# Reshaping a minibinder's interface with an AbiEii toxin

Target sequence: MFNTLSQIGQSFDEEHILWGVGASIMLNHYGLADKPNDIDILVGIDDIKKVDAILKSVGEKKIYEKTDTYSTEYFYEYVINDFDVDVMAGFKINYCDGIFEYIFDKDSISEMKIINGVQIPLTSLEDWYVIYQLIPNREAKVEIIENYLLLNGIKNPNLLERLLKANLPKRVRENIIKILSNRR

Starting binder sequence: NELTRAERKRIFRFLQERFGLPRLDIYITLAELQRAGRASDEDLSFDEFLRAAREFARRIIEANQ

Co-folded model of the target and the binder:
């Protein structure tokens, strides 16, 4: 899986694509997930055509089936070297009373991980703390990330502050405020 | 009740040093302990949290055998 990820990263770097890896690979970097089996990639909307061309050249694009959970503008799925690769641009999550729009830009990149000599941009624990609260059946991941942040501190307080300006459920907003205010 | 940051650090070290748990298992245990503290009608002492931590660690080790 990491050989496949570094091959993707090399190709994206050659085309100057703004991208970030999230979910299980990012969590694995922090010791919060074992053996990630999927590659979850965020890209800018302007880069989605280039990304699609690259990934179709090295794998097979799957037929995406829409769900009620997401209003994401581009949600593409591929199989590359027998690994599932998901790509999201214009990432949007539906919740009971609204739609959360995830801002993906340079500030979304929290850390660079070197894999096989390739720099792999990782998104943030803070962003995924909020994202997982909006996806059904992710309570365990939310709690694990929360306890990590309460133990080790917030690396990206600016991202939590940006998330407070987004459309979010009251409970999620209160959780962000709790994490930002924890000085114990 | 909530674990403090200092209490979380002490439990982290306890689970790592006494039981050799991987980091993921430690964070899972901390999440379970915090859930228990929030659900309890009475405040849990640190010793009660530590006893629960030992019990969760034992279950994780048995599950991996």
């Amino acid at each position: 899986m990491f050989n496949t990820l570094s091959q993707i990263g090399q190709s994206f770097d050659e085309e100057h694509i703004l991208w970030g890896v999230g979910a299980s690979i990012m969590l694995n970097h922090y010791g919060l997930a074992d053996k990630p089996n999927d590659i979850d990639i965020l890209v800018g909307i302007d880069d989605i055509k280039k990304v699609d061309a690259i990934l179709k050249s090295v794998g097979e694009k799957k037929i995406y089936e829409k769900t009620d959970t997401y209003s994401t503008e581009y949600f593409y799925e591929y199989v590359i070297n027998d690994f599932d690769v998901d790509v999201m641009a214009g990432f949007k999550i539906n919740y009971c009373d609204g739609i959360f729009e995830y801002i993906f830009d340079k500030d979304s990149i929290s850390e660079m991980k070197i894999i096989n000599g390739v720099q792999i941009p990782l998104t943030s624990l803070e962003d995924w703390y909020v994202i997982y609260q909006l996806i059904p059946n992710r309570e365990a991941k939310v709690e694990i990330i929360e306890n990590y942040l309460l133990l080790n501190g917030i690396k990206n307080p600016n991202l939590l502050e940006r998330l407070l300006k987004a459309n979010l459920p009251k409970r999620v907003r209160e959780n962000i405020i709790k994490i930002l205010s924890n000085r114990r | 009740n909530e674990l403090t940051r200092a209490e979380r650090k002490r439990i982290f070290r306890f689970l790592q040093e006494r039981f050799g748990l991987p980091r993921l298992d430690i964070y899972i245990t901390l999440a379970e302990l915090q859930r228990a503290g929030r659900a309890s009608d009475e405040d849990l002492s640190f010793d009660e949290f530590l006893r629960a931590a030992r019990e969760f660690a034992r279950r994780i080790i048995e599950a991996n055998q």

The target was the nucleotidyl transferase AbiEii toxin of a type IV toxin-antitoxin system from Bacillota, and the binder was a 65-residue helical minibinder. The site combined a helical stretch of the target, from Glu143 to Asn152, with a neighboring loop from Gly31 to Asp34. The binder's first helix gathered around target Leu151, while its second reached both the loop and the helical stretch.

All structures and binding effects described here were computed, not measured. Each mutant was compared with the parent sequence, meaning the best design up to that point.

## The second helix across the site

The tyrosine 27 to phenylalanine mutant was predicted to bind more avidly than the parent sequence. Binder Tyr27 had rested against target Leu32, Tyr148 and Leu151 and hydrogen-bonded to Asn152. Phenylalanine gave up that bond, kept the packing and also touched Asn147, suggesting that this largely nonpolar patch suited a ring without a hydroxyl. The mutation was carried forward.

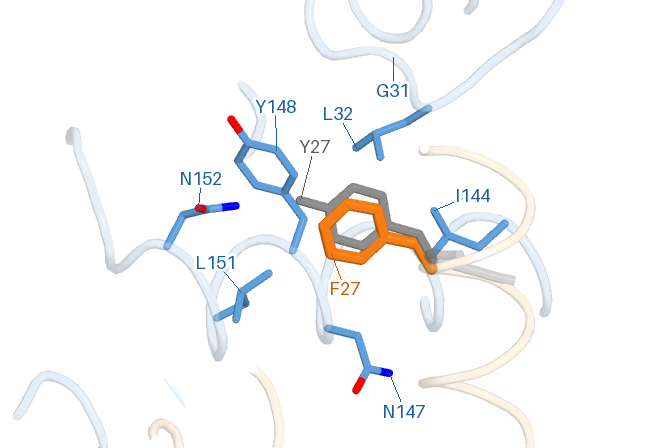
Tyrosine 27 to phenylalanine, with the old side chain in gray, the new one in orange and target residues, including Leu32, Tyr148 and Leu151, in blue. In every panel, a dashed line is a polar contact in that particular model; the description keeps to bonds found in a majority of the models.

Changing leucine 24 to tyrosine greatly weakened predicted affinity. Binder Leu24 had lain along target Leu32, Ala33 and Asp34, its backbone hydrogen-bonded to that of Gly31. The mutant could not be placed reliably on the target, perhaps because a rigid ring fitted the loop poorly.

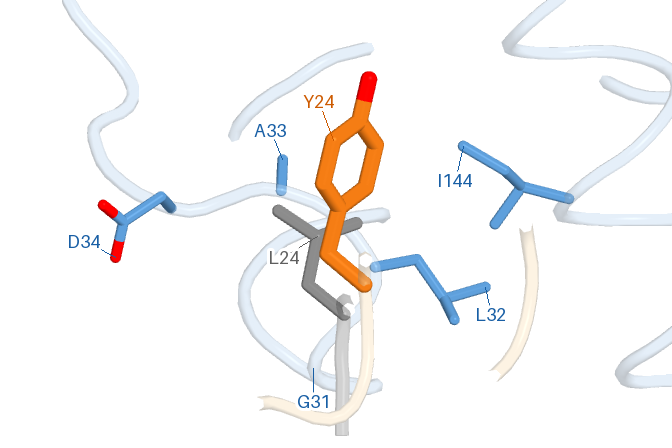
Leucine 24 to tyrosine, beside target Gly31 through Asp34.

All told, the alanine 31 to arginine mutant was expected to bind far more weakly. Binder Ala31 had sat against target Glu143. Although arginine might have paired with that acid, no dependable complex emerged, hinting that space mattered more here than complementary charge.

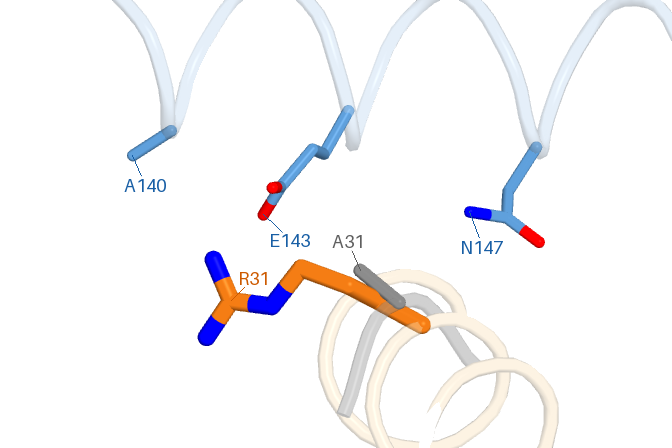
Alanine 31 to arginine, with target Ala140, Glu143 and Asn147.

In modelled binding, the leucine 24 to tryptophan mutant fell far short of the parent sequence. Leucine's fit along the target loop again gave way to an uncertain placement, adding to the suspicion that bulky aromatics did not suit this position.

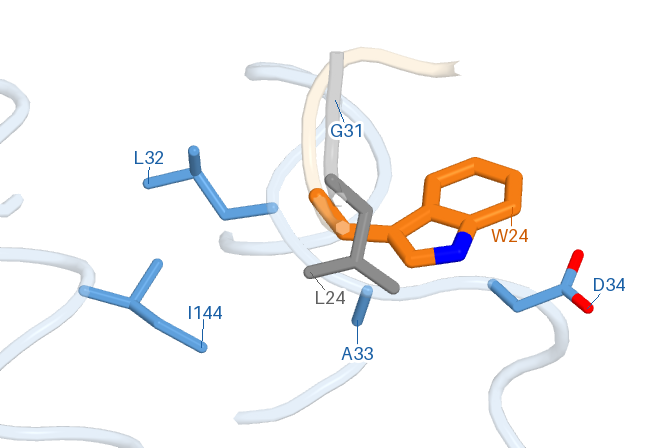
Leucine 24 to tryptophan, with target Leu32, Ala33 and Asp34.

The verdict on arginine 23 to threonine was improved predicted binding. Binder Arg23 had only grazed target Tyr30, Gly31, Tyr148 and Asn152, whereas threonine settled against Gly31. A compact side chain probably cost less to hold still than a long, flexible one with no firm partner. Thr23 joined the parent sequence.

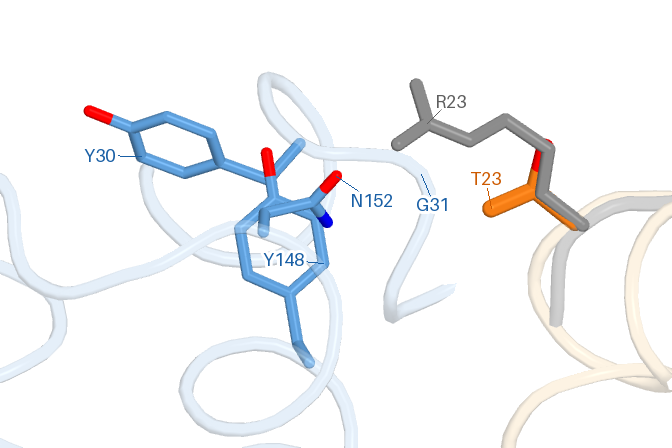
Arginine 23 to threonine, with target Tyr30, Gly31, Tyr148 and Asn152.

With leucine 24 to tyrosine and glutamate 32 to arginine together, the binder was predicted to hold much less tightly. Binder Tyr24 kept the backbone bond to target Gly31 and the contact with Leu32, but lost Ala33 and Asp34. Binder position 32 had no lasting contact before or after. Tyrosine was the likelier cause, given its earlier effect alone.

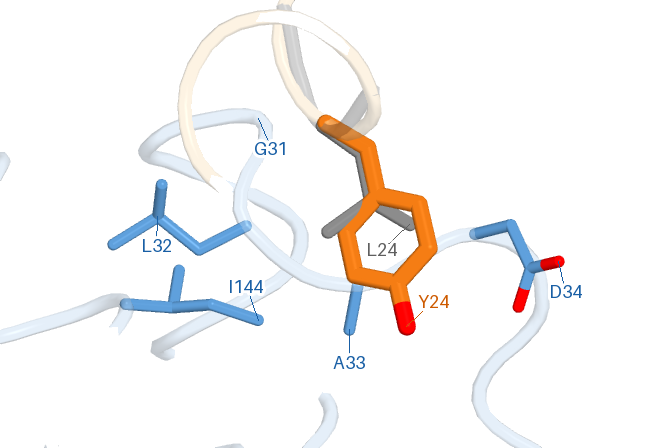
Leucine 24 to tyrosine in the double mutant, with target Gly31 through Asp34.

## Both helices along the target's helical stretch

The arginine 5 to lysine mutant was expected to bind far less avidly than the parent sequence. In the binder's first helix, Arg5 had leaned on target Leu151 and hydrogen-bonded to its backbone. Lysine merely brushed Leu150 and Leu151. Positive charge was apparently no substitute for the reach and hydrogen bonding of arginine's flat guanidinium group.

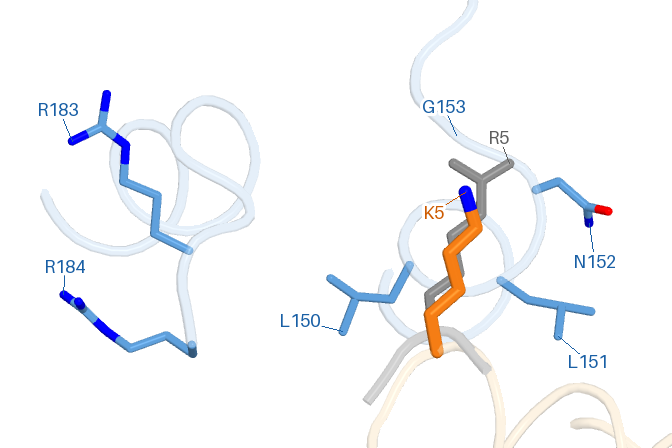
Arginine 5 to lysine, with target Leu150, Leu151 and Asn152.

Pairing isoleucine 28 to valine with asparagine 64 to arginine improved computed affinity. Binder Val28, smaller by one carbon, touched target Ile144 as isoleucine had. Position 64, in the binder's third helix, made no persistent target contact in either form. The contacts did not explain the gain, and neither mutation was tested alone. Both were kept.

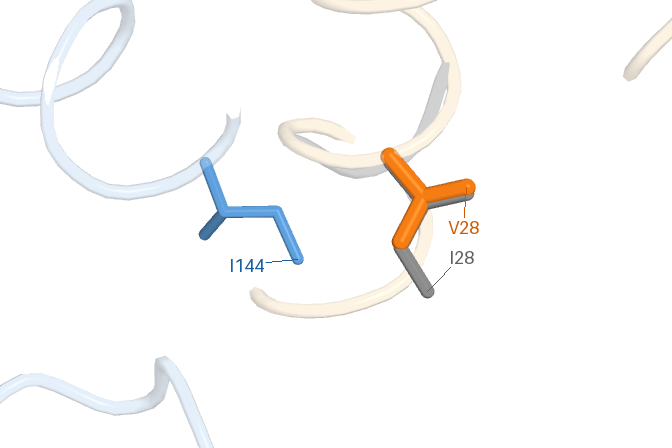
Isoleucine 28 to valine, beside target Ile144.

Overall, the leucine 30 to threonine mutant was predicted to bind much more weakly. Leu30, in the binder's second helix, had pressed against target Asn147, and its replacement left no trustworthy binding arrangement. Threonine is shorter, more polar and less favorable in helices, any of which could have contributed.

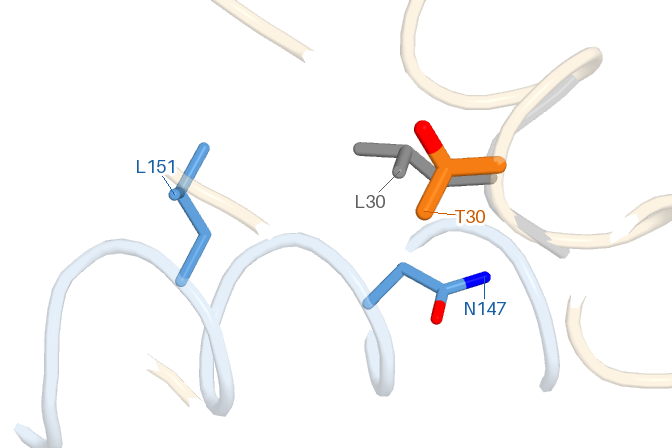
Leucine 30 to threonine, with target Asn147 and Leu151.

The mutant combining arginine 5 to lysine with leucine 24 to methionine greatly underperformed the parent sequence in predicted binding. In the parent, binder Arg5 bonded to the backbones of target Leu151 and Asn152, while Leu24 held the loop. The mutant had no well-defined placement. Since lysine alone had already been costly, methionine's effect remained unknown.

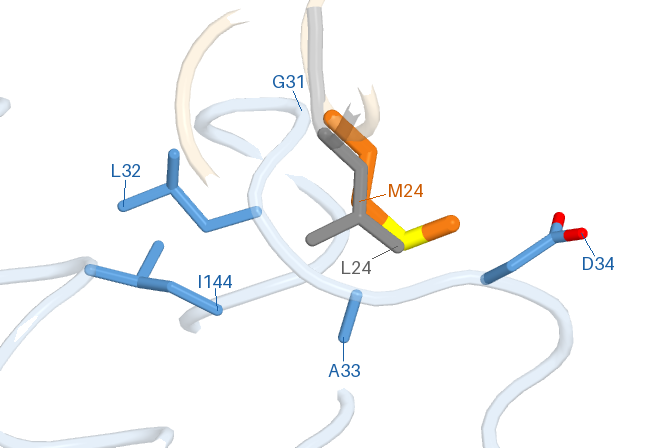
Leucine 24 to methionine, with target Gly31 through Asp34.

For glutamine 34 to serine, the computed verdict was improved binding. Gln34, in the binder's second helix, had scarcely met target Asn147, but serine hydrogen-bonded to it. Nearby, binder Arg38 switched its salt bridge from target Glu146 to Glu143 and was no longer close to the like-charged Lys178, while binder Arg35 lost its bridge to Glu143. The new bond, the rearranged charges or both may have helped. Ser34 was carried forward.

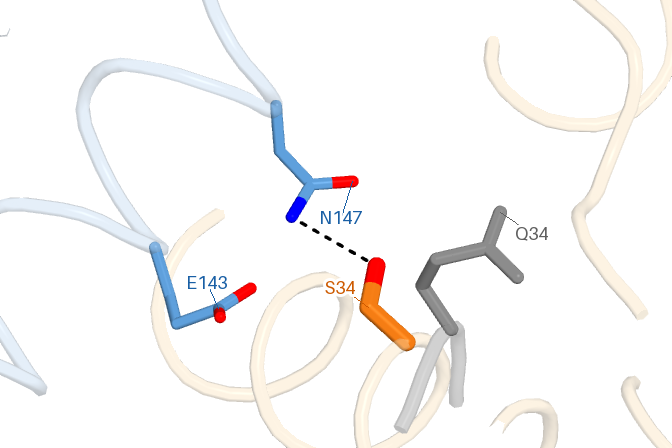
Glutamine 34 to serine, with target Glu143 and Asn147.

## The nonpolar patch and the adjoining loop

With phenylalanine 27 to histidine, the modelled binder appeared to hold far less tightly. Histidine retained target Leu32 and Tyr148 and reached Ile144, but lost Asn147 and Leu151. Binder Leu24 also lost its backbone bond, Val28 and Leu30 lost their packing, and Arg38 again approached target Lys178. The smaller, more polar ring seemed to unsettle the seating of the second helix.

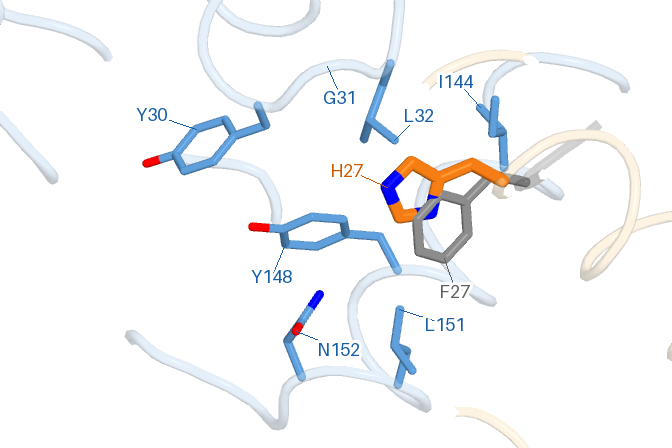
Phenylalanine 27 to histidine, with target Leu32, Ile144, Tyr148 and Leu151.

The mutant carrying threonine 23 to methionine and leucine 24 to isoleucine was expected to bind less avidly than the parent sequence. Binder Met23 only skimmed target Tyr30, Gly31 and Tyr148, where threonine had sat against Gly31. Ile24 kept the backbone bond and target Leu32 but lost Ala33 and Asp34, and binder Arg8 came away from target Leu151. Either mutation could have been responsible.

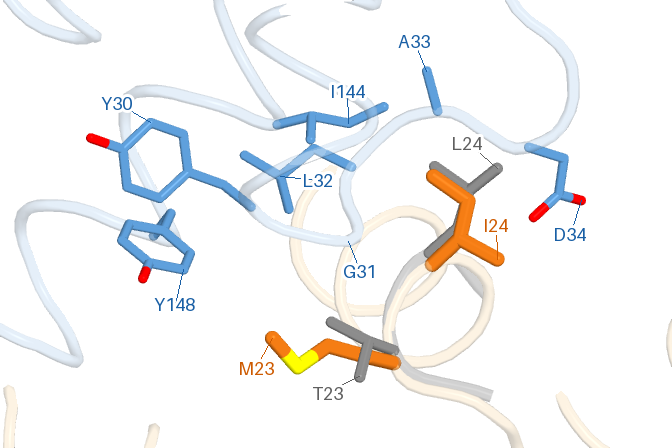
Threonine 23 to methionine and leucine 24 to isoleucine, with target Tyr30 through Asp34 and Tyr148.

## Charged and polar positions around the site

Changing alanine 31 to aspartate sharply weakened predicted affinity, and no reliable complex was obtained. Binder Ala31 had touched target Glu143, so aspartate would probably have forced negative charges together in a confined space.

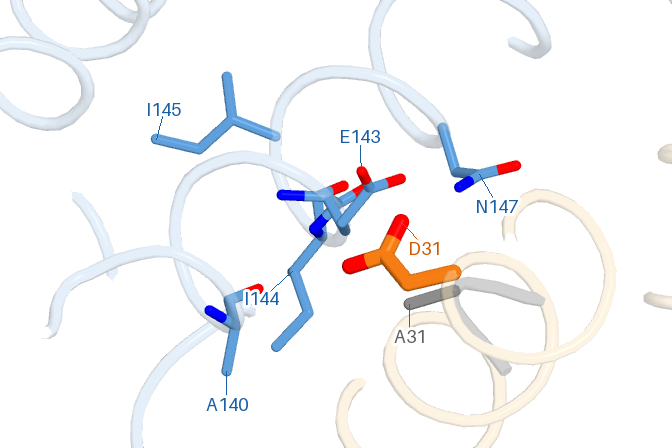
Alanine 31 to aspartate, laid onto the earlier design's pose, with target Glu143, Ile144 and Asn147.

On balance, the glutamate 32 to arginine mutant was predicted to bind about as well as the parent sequence, and it was not kept. Neither side chain steadily engaged the target, although binder Arg35 regained its salt bridge with target Glu143. This result further implicated Tyr24 in the earlier double mutant.

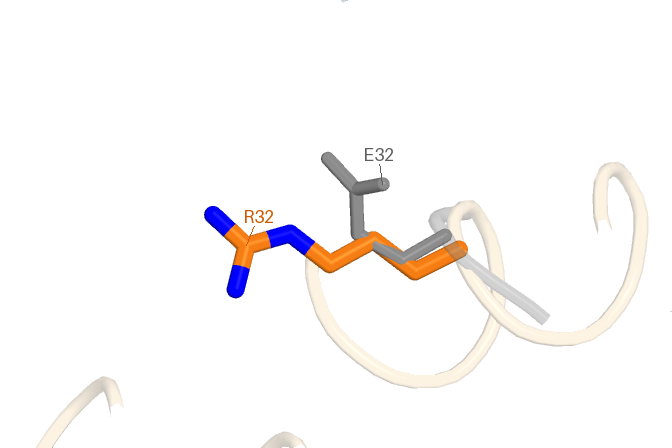
Glutamate 32 to arginine, with no target residue close enough to be drawn.

The computed binding of the leucine 24 to arginine mutant lagged far behind that of the parent sequence. Arginine preserved the backbone bond to target Gly31 and the packing with Leu32 and Ala33, but lost Asp34 rather than forming a salt bridge with it. The loop seemed to favor leucine's shape over an opposite charge.

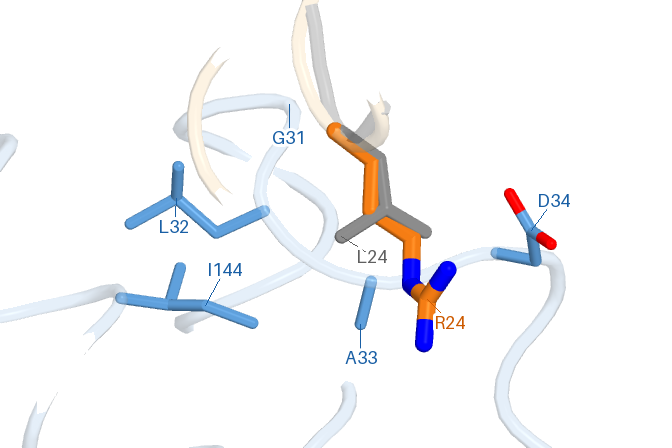
Leucine 24 to arginine, with target Gly31 through Asp34.

The prediction for arginine 5 to asparagine was reduced binding. By now, binder Arg5 lay against target Leu151 and bonded to the backbones of Leu151, Asn152 and Arg183. Asparagine instead touched Leu150 and bonded to the backbones of Leu150 and Asn182. Binder Ala31 gained contact with target Ile144, but binder Arg8 and Lys9 lost Leu151. The replacement bonds apparently did not make up for the looser hold on that leucine.

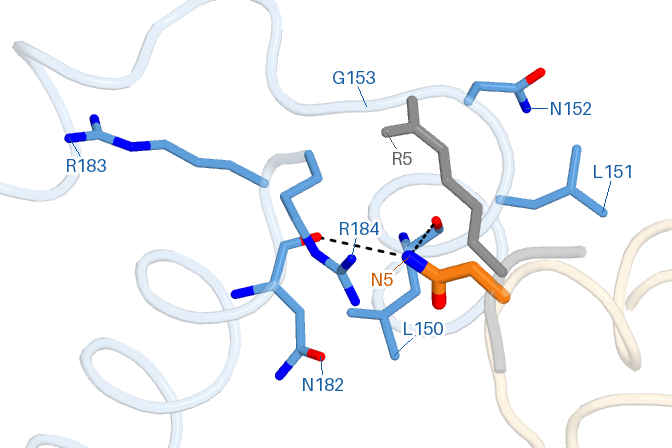
Arginine 5 to asparagine, with target Leu150, Leu151, Asn152, Asn182 and Arg183.

With alanine 31 to serine, the binder was predicted to hold about as tightly as before. Serine kept the contact with target Glu143 and added hydrogen bonds to the backbones of Glu143 and Ile144. These may only have repaid the cost of taking its hydroxyl out of water. The parent sequence retained alanine.

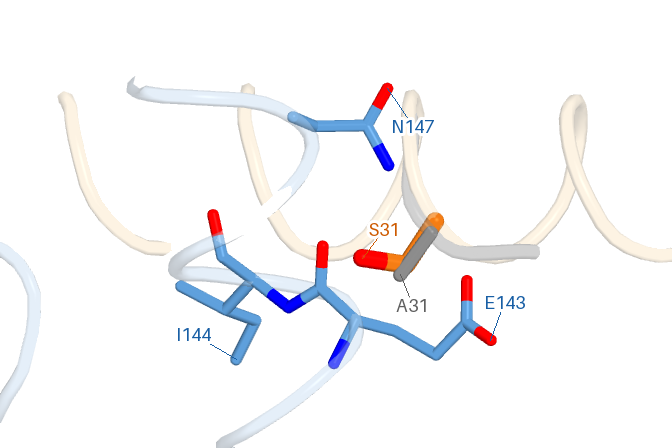
Alanine 31 to serine, with target Glu143, Ile144 and Asn147.

## The whole interface

The best design combined arginine 23 to threonine, tyrosine 27 to phenylalanine, isoleucine 28 to valine, glutamine 34 to serine and asparagine 64 to arginine. It was predicted to bind far better than the starting binder, with a confidently modelled interface.

Final binder sequence: NELTRAERKRIFRFLQERFGLPTLDIFVTLAELSRAGRASDEDLSFDEFLRAAREFARRIIEARQ

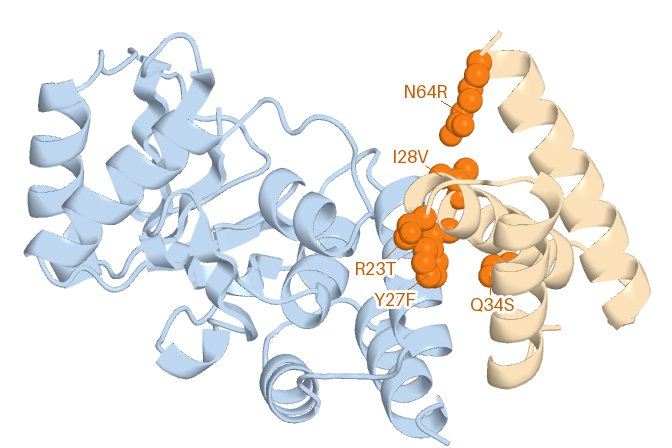
The final complex, with the target in pale blue, the binder in pale orange and side chains that differ from the start as orange spheres.

The predictions favored a binder with closely fitted nonpolar side chains: phenylalanine at 27 against target Leu32, Tyr148 and Leu151, leucine at 24 along the target loop, and leucine at 30 against target Asn147. In the first helix, they favored arginine at 5 to bond with the target backbone, while binder Arg8, Lys9 and Phe12, which were never varied, surrounded target Leu151.

Around these anchors, compact side chains fared best: threonine at 23 by target Gly31, alanine or serine at 31 by Glu143, and serine at 34 bonded to Asn147. Binder Val28 and Arg64 were supported only as a pair. The predictions argued against tyrosine, tryptophan or arginine at 24, histidine at 27, threonine at 30, arginine or aspartate at 31, and lysine or asparagine at 5. Even beside the target's acidic residues, they appeared to favor fit over added positive charge.